Biochemist: The target is a response regulator transcription factor from Salinibacterium: MRLGPTVLLLRRQQDVAADTDALLDAGLTRRQADVLIALARTGGSNNELARELGMSESTVKKHLEGVFRVLQVTSRAAAVLQLRELTG

The starting nanobody, numbered sequentially along its chain, is: QVQLVETGGGLVQAGGSLRLSCAASGNIFSIHAMGWYRQAPGKQRELVAAILDDGNTRYADSVQGRFTISRDNAKNAVYLQMNSLTPEDTAVYFCNALAFTKENPGLLRKYWGQGTQVTVSS

Folding the sequences together gives this model.
Amino acid sequence: MRLGPTVLLLRRQQDVAADTDALLDAGLTRRQADVLIALARTGGSNNELARELGMSESTVKKHLEGVFRVLQVTSRAAAVLQLRELTG
Amino acid sequence: QVQLVETGGGLVQAGGSLRLSCAASGNIFSIHAMGWYRQAPGKQRELVAAILDDGNTRYADSVQGRFTISRDNAKNAVYLQMNSLTPEDTAVYFCNALAFTKENPGLLRKYWGQGTQVTVSS
Repeated sequence: MRLGPTVLLLRRQQDVAADTDALLDAGLTRRQADVLIALARTGGSNNELARELGMSESTVKKHLEGVFRVLQVTSRAAAVLQLRELTG
Repeated sequence: QVQLVETGGGLVQAGGSLRLSCAASGNIFSIHAMGWYRQAPGKQRELVAAILDDGNTRYADSVQGRFTISRDNAKNAVYLQMNSLTPEDTAVYFCNALAFTKENPGLLRKYWGQGTQVTVSS
């Protein structure tokens, strides 16, 4: 059974807010949290994340570098795993 | 693993103060953050205050200016000074730590204390 679009949108908004709070509590900036959450949801390239988030590709790279530093990880996959640990 | 032990809860009249303490022990590589969350009956657990290993703090809007979080890194301890308490502050308060353990120093994990009851009477 598939959920309707409205129910999915409401759950997605609540999930994003809770994920953001957990990442802020871990020391990420809001922009860094936005980038990591989008990466976890889409698996997108820096270019694709840039388009989704309304940032330049270089700004996405900068935020991801900050995410890696704060969470002490060295890859996109490790950062996504770290998001799952902090929000689960 | 990592154990968190909380002390300092209790019953206090409105306008009063309490100080919560929490110490972390176990197979700790490093503690990235410590903090306090609270849960009132029928409500979701919410952040009260957090303090990072670099000293940066974050507070819930409802407690800003009344509560102060501090940390003693040598003891792996965190403290919450709660002033000007109101009945709306009544909740179970949970200590929280984000830590790397020696068994898995590449993965930051969340640890919780058992909770301590704070009751503010009018």

All structures and binding changes here are computed predictions, not laboratory measurements.

How does the first trial, F100L/L107V in the binder's CDR3, fare?

Structural biologist: It is predicted to bind worse, so the starting design remains the incumbent. Phe100 rests against the target's Gln72, and Leu107 against its Leu81 and Glu85. With both side chains smaller, the model cannot place the binder reliably. Lost packing is plausible, but either mutation could be responsible.

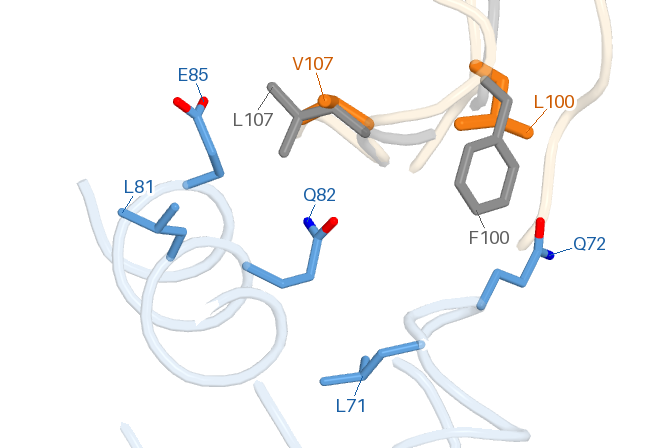
F100L/L107V near target Leu71, Gln72, Leu81, Gln82 and Glu85, with old side chains gray, new ones orange and target residues blue. Here and below, any dashes link polar atoms that lie close in one sampled model; a bond that most other predictions lack is treated as absent in the text.

Biochemist: What about L52V/R109Y, in CDR2 and CDR3?

Structural biologist: Predicted affinity is about the same, and the incumbent stays. Leu52 lies against target Gly27, whereas the shorter valine only grazes that stretch. Tyr109 replaces arginine's salt bridge to target Glu85 with packing, and binder Leu108 shifts its packing from target Leu86 to Gln82. The salt bridge seems dispensable in this combination.

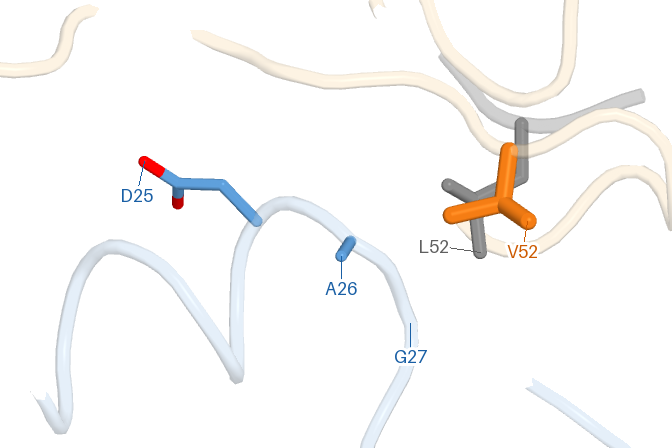
L52V beside target Asp25, Ala26 and Gly27.

Biochemist: And L108E/K110R, both in CDR3?

Structural biologist: The calculation strongly disfavors it. Both original residues touch the target's Leu86. Lys110 also hydrogen-bonds to that residue's backbone, and Leu108's backbone bonds to target Gln82. The variant has no dependable pose. A carboxylate beside a leucine could be costly, though arginine's broader tip may matter too.

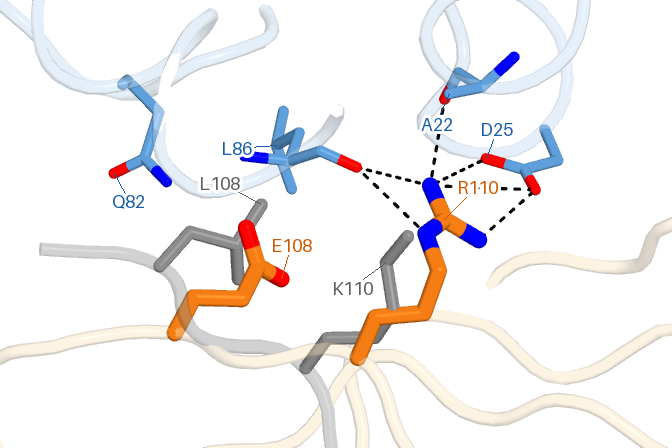
L108E/K110R with target Ala22, Asp25, Gln82 and Leu86.

Biochemist: What does R58L do on its own?

Structural biologist: Predicted affinity decreases sharply. Arg58, in CDR2, forms salt bridges with the target's Asp21 and Asp25 and leans on its Leu24. Leucine leaves the binder's position uncertain. It can offer packing but no charge, so I infer that pairing with this acidic patch helps anchor the binder.

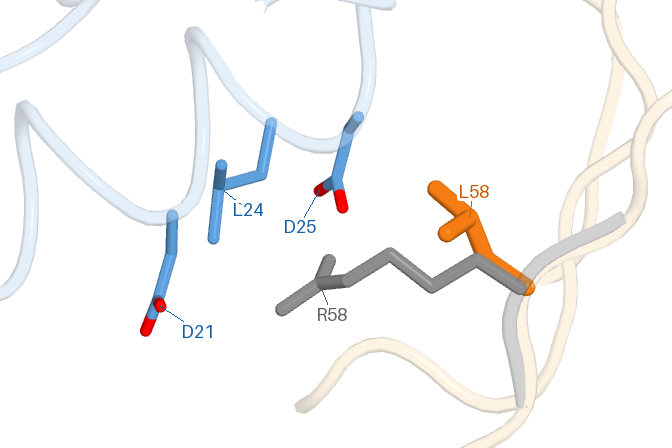
R58L laid onto the incumbent's pose, near target Asp21, Leu24 and Asp25.

Biochemist: How does H32Y/K110P come out?

Structural biologist: It is much less likely to bind, by the model, which finds no convincing arrangement. His32, in CDR1, hydrogen-bonds to the backbone of target Ala26 and touches both Ala26 and Val70. Tyrosine may be too long there, while proline cannot supply Lys110's hydrogen bond to target Leu86.

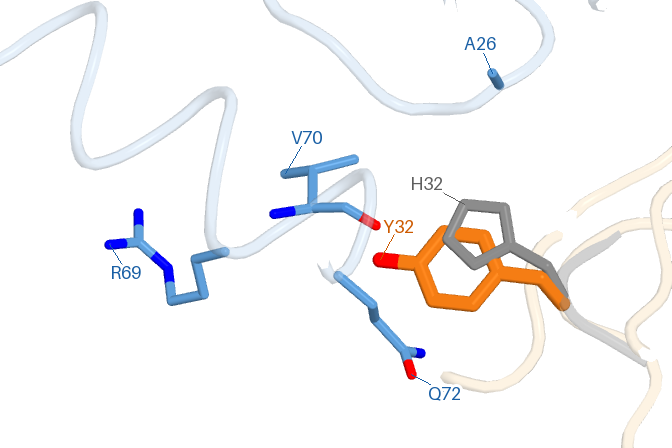
H32Y laid onto the incumbent's pose, among target Ala26, Arg69, Val70 and Gln72.

Biochemist: What happens with the neighboring mutations L107D/L108N?

Structural biologist: The variant is predicted to bind far worse. The binder's leucines cover Leu81 and Leu86 on a target helix, and no trustworthy complex emerges without them. Short polar side chains probably suit that greasy surface poorly, and Asp107 would bring negative charge near target Glu85.

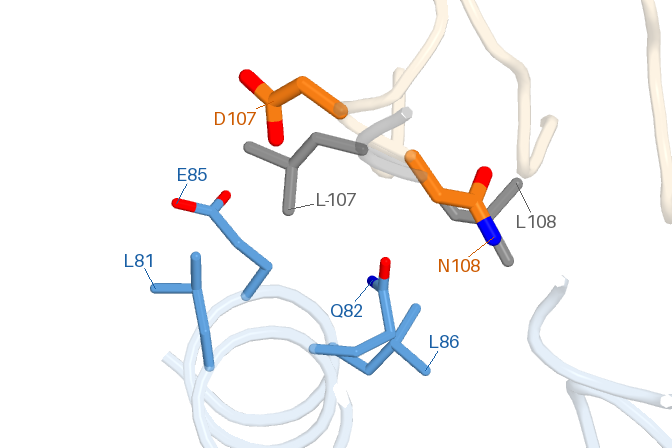
L107D/L108N laid onto the incumbent's pose, beside target Leu81, Gln82, Glu85 and Leu86.

Biochemist: And L52I/L98F?

Structural biologist: That pair is heavily disfavored by the calculation. Leu52 meets target Gly27, while Leu98, in CDR3, sits against target Ala26 and Leu86. The new contacts are too uncertain to read. A rigid ring might crowd position 98, but this trial cannot separate the mutations.

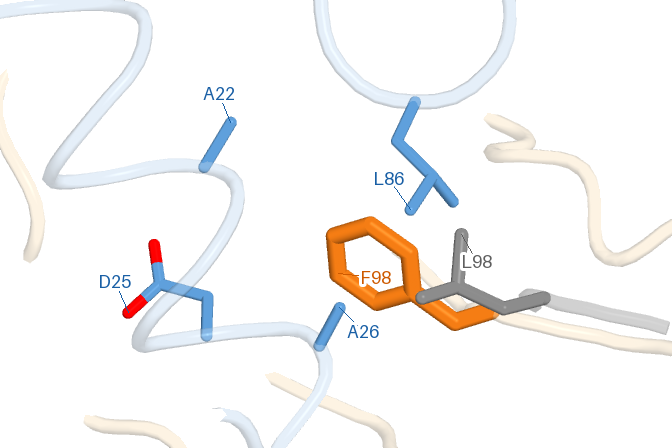
L98F with target Ala22, Asp25, Ala26 and Leu86.

Biochemist: What is the result for L52H/K110G?

Structural biologist: Predicted affinity decreases greatly, and the pose is unresolved. Histidine puts a more polar group where leucine meets target Gly27. Glycine removes the side chain that reaches target Leu86 and may also loosen CDR3. Either could contribute.

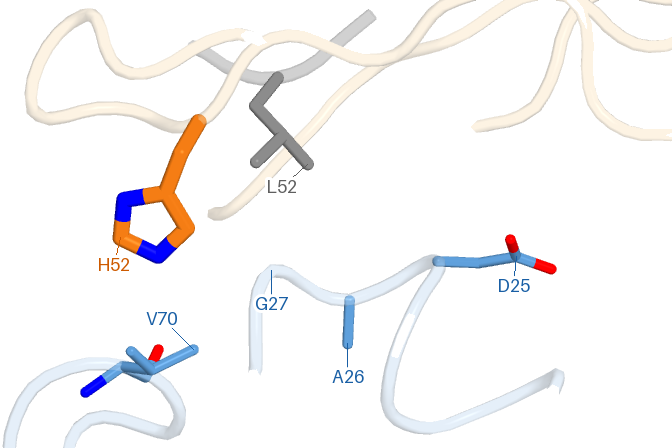
L52H near target Asp25, Ala26, Gly27 and Val70.

Biochemist: How about A33Y/L107F?

Structural biologist: It is predicted to bind much worse. Ala33, in CDR1, only brushes target Asp25, and Leu107 lies on target Leu81 and Glu85. There may be too little room for one or both rings, although without a reliable pose that remains a guess.

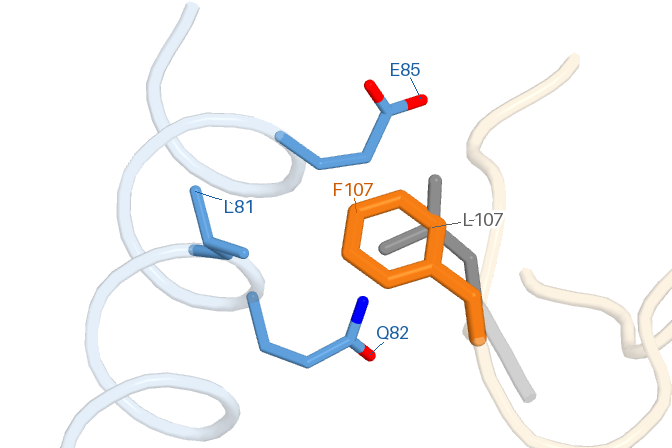
L107F beside target Leu81, Gln82 and Glu85.

Biochemist: What does H32N/K110P give?

Structural biologist: By the model, it is far less likely to bind, with no settled placement. The hydrogen bonds from His32 and Lys110 to the target's backbone at Ala26 and Leu86 are again at stake. Since both histidine replacements come with K110P, proline alone could explain both results.

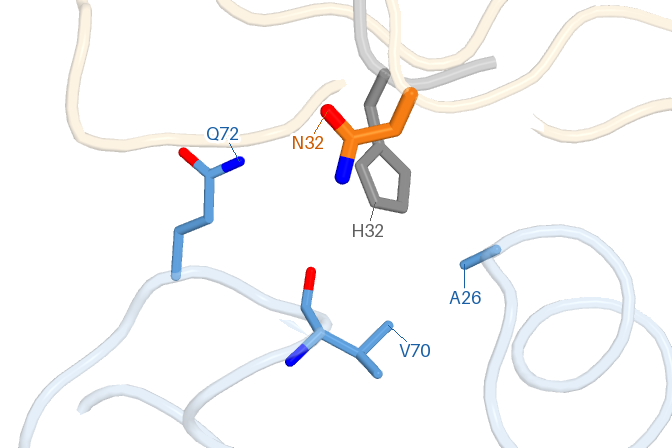
H32N with target Ala26, Val70 and Gln72.

Biochemist: And L52I by itself?

Structural biologist: Predicted affinity is essentially unchanged, so the starting design is still the incumbent. Isoleucine keeps the contact with target Gly27 and adds Ala26, to no evident benefit. This tolerance points to L98F as the likelier cause of the loss with L52I/L98F.

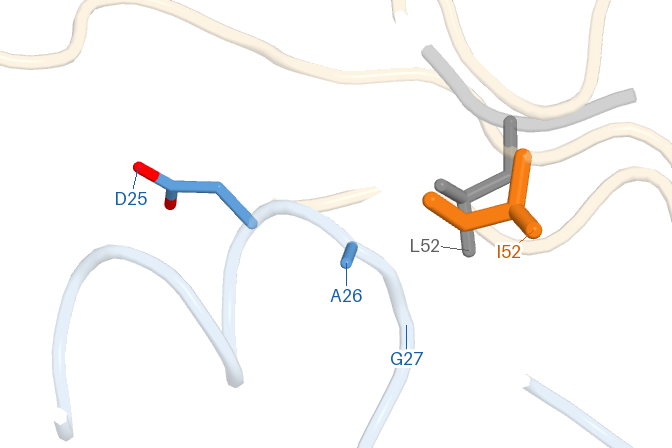
L52I beside target Asp25, Ala26 and Gly27.

Biochemist: How does R58T/L107R fare?

Structural biologist: The calculation disfavors it strongly and yields no credible pose. Threonine cannot reproduce Arg58's salt bridges to target Asp21 and Asp25, which echoes R58L. Arg107 could in principle pair with target Glu85, which leucine touches, but its own effect is hidden in this combination.

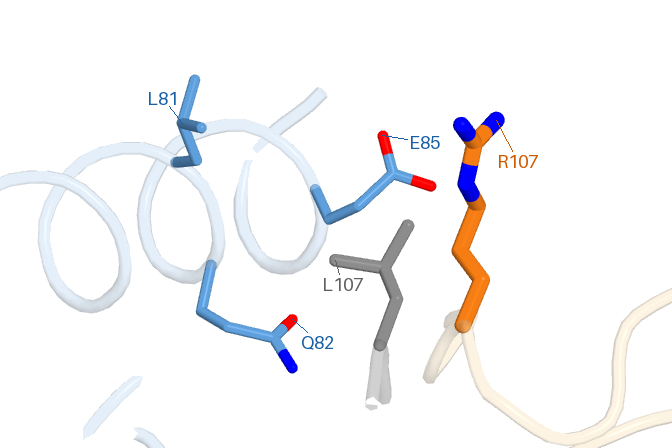
L107R near target Leu81, Gln82 and Glu85.

Biochemist: What about F100Y/L107D?

Structural biologist: It is predicted to bind far worse, and its contacts cannot be assigned. Tyrosine adds only a hydroxyl to the ring that meets target Gln72, whereas aspartate puts a charge beside target Leu81 and Glu85. I suspect L107D, which also appears in an earlier large loss, though neither trial isolates it.

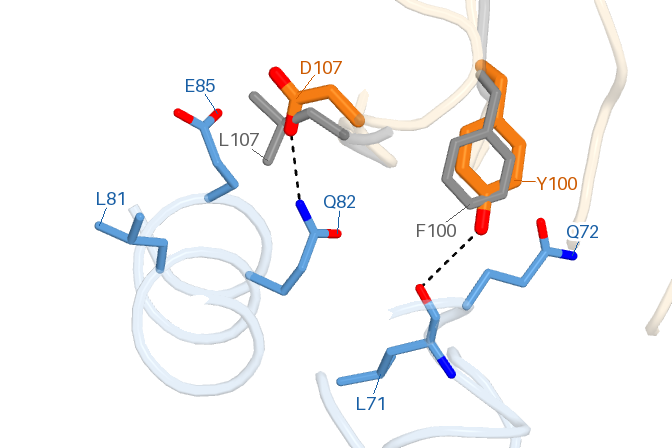
F100Y/L107D with target Leu71, Gln72, Leu81, Gln82 and Glu85.

Biochemist: What does L52F do?

Structural biologist: Predicted affinity increases, and this becomes the incumbent. Where leucine reaches only target Gly27, phenylalanine spreads across Asp25, Ala26 and Gly27. A flat ring probably suits this spot, where a helix gives way to a loop and small residues leave the backbone accessible. Binder Arg58 also gains a hydrogen bond to the backbone of target Leu24, although His32 loses its packing against target Ala26, and Leu98 against target Leu86.

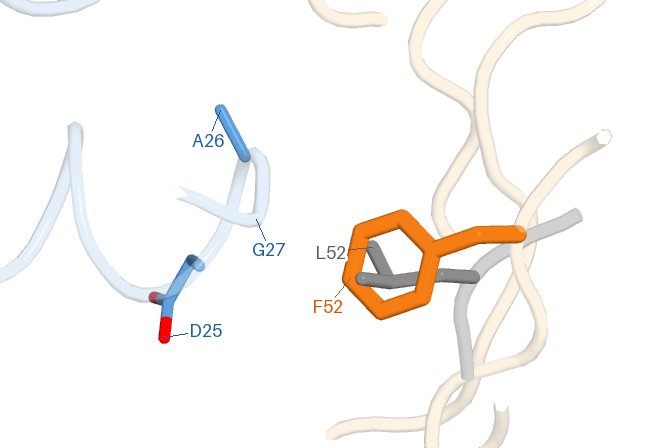
L52F beside target Asp25, Ala26 and Gly27.

Biochemist: And F52W at the same position?

Structural biologist: It is predicted to bind worse, so Phe52 stays. Tryptophan covers the same target residues and adds hydrogen bonds to the backbone of Asp25 and Ala26. However, binder Arg58 loses its bond to target Leu24, and Lys110 its packing against target Leu86. The larger ring may gain locally while disturbing the fit elsewhere.

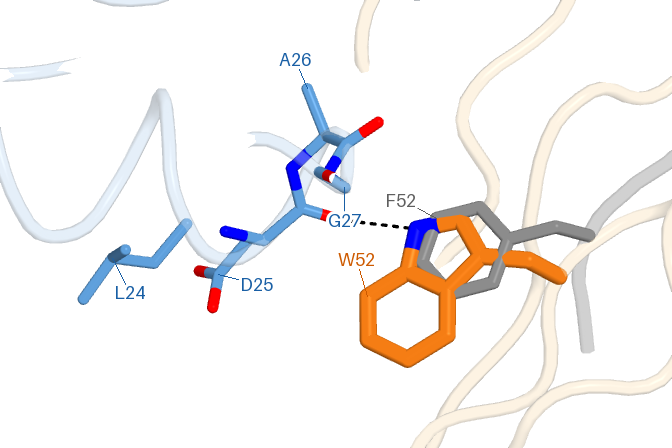
F52W with target Leu24, Asp25, Ala26 and Gly27.

Biochemist: How does F100R/G106Y, in CDR3, come out?

Structural biologist: It is favored by the calculation, and both mutations join Phe52 in the incumbent. Phe100 simply rests on target Gln72, but Arg100 hydrogen-bonds to it and to the backbone of target Leu71. Tyr106, like the glycine before it, hardly reaches target Gln82. The contacts suggest that a long hydrogen-bond donor suits this polar site, but tyrosine could also help by shaping CDR3, so the credit cannot be divided.

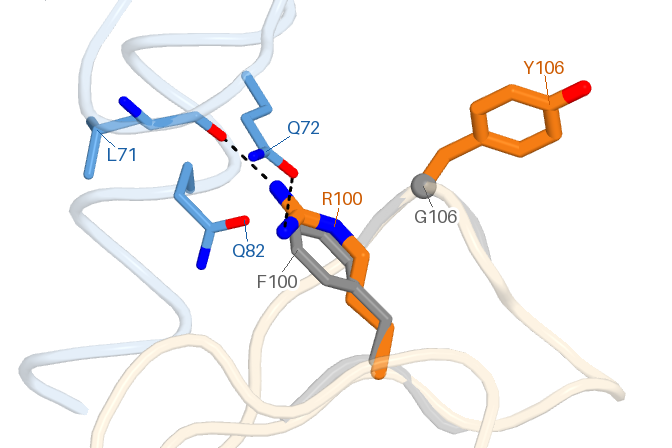
F100R/G106Y near target Leu71, Gln72 and Gln82.

Biochemist: What happens with R109Y/K110E?

Structural biologist: Predicted affinity decreases steeply, and the incumbent stands. Arg109 pairs with target Glu85 and Lys110 bonds to the backbone of target Leu86, while the variant has no reliable pose. Glutamate cannot donate lysine's hydrogen bond and may be repelled by Glu85. Since R109Y is tolerated alongside L52V in the starting design, K110E is the stronger suspect.

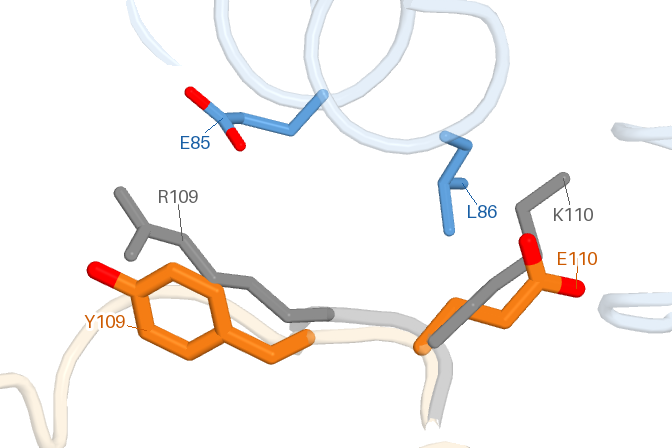
R109Y/K110E laid onto the incumbent's pose, beside target Glu85 and Leu86.

Biochemist: And L98M/L108M?

Structural biologist: It is predicted to bind better and becomes the incumbent. Met98 keeps leucine's contact with target Ala26 and extends to Asp25. Met108 retains the backbone hydrogen bond to target Gln82 and adds packing against Gln82 and Leu86. Flexible, unbranched side chains may follow this surface more closely, though neither mutation is tried alone.

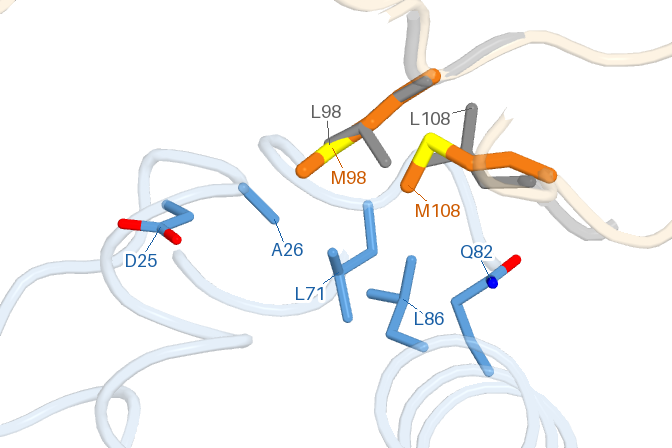
L98M/L108M with target Asp25, Ala26, Leu71, Gln82 and Leu86.

Biochemist: Which design is best overall?

Structural biologist: The one carrying L52F/L98M/F100R/G106Y/L108M, which has a confidently modelled interface and is predicted to bind far better than the start. Its sequence is: QVQLVETGGGLVQAGGSLRLSCAASGNIFSIHAMGWYRQAPGKQRELVAAIFDDGNTRYADSVQGRFTISRDNAKNAVYLQMNSLTPEDTAVYFCNAMARTKENPYLMRKYWGQGTQVTVSS

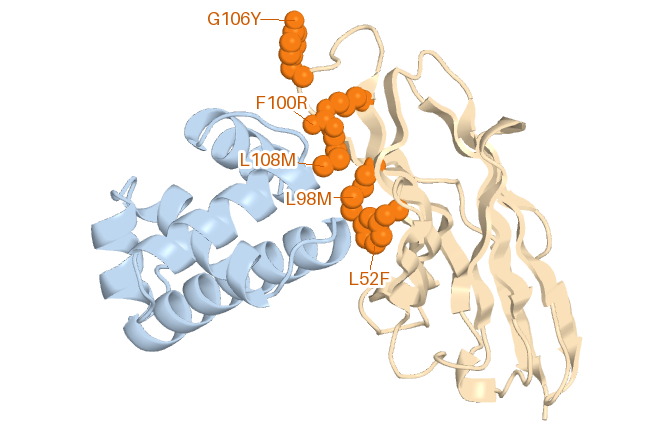
The final complex, with the target pale blue, the binder pale orange and side chains that differ from the start as orange spheres.

Biochemist: So what does this target want from a binder?

Structural biologist: Around the target's Leu24 to Gly27, the predictions favor arginine at binder position 58 to pair with Asp25, and phenylalanine at 52 to cover the helix end. Single mutations support both. Binder His32 bonds to the backbone there, while framework Tyr37 and Leu47, never varied, meet target Asp25.

The CDR3 preferences rest on paired mutations. The predictions favor flexible hydrophobic residues at 98 and 108, and arginine at 100, accompanied by Tyr106, to bond with target Leu71 and Gln72. They also favor keeping Leu107 against target Leu81 and Lys110 against target Leu86. Arg109's salt bridge appears less important.

The changes to avoid, by the model, are removing the charge at 58, enlarging 52 to tryptophan and, more tentatively, putting a ring at 98 or acidic residues at 107, 108 or 110. Every variant that replaces Leu107 or Lys110 is predicted to bind worse, although each also carries another mutation.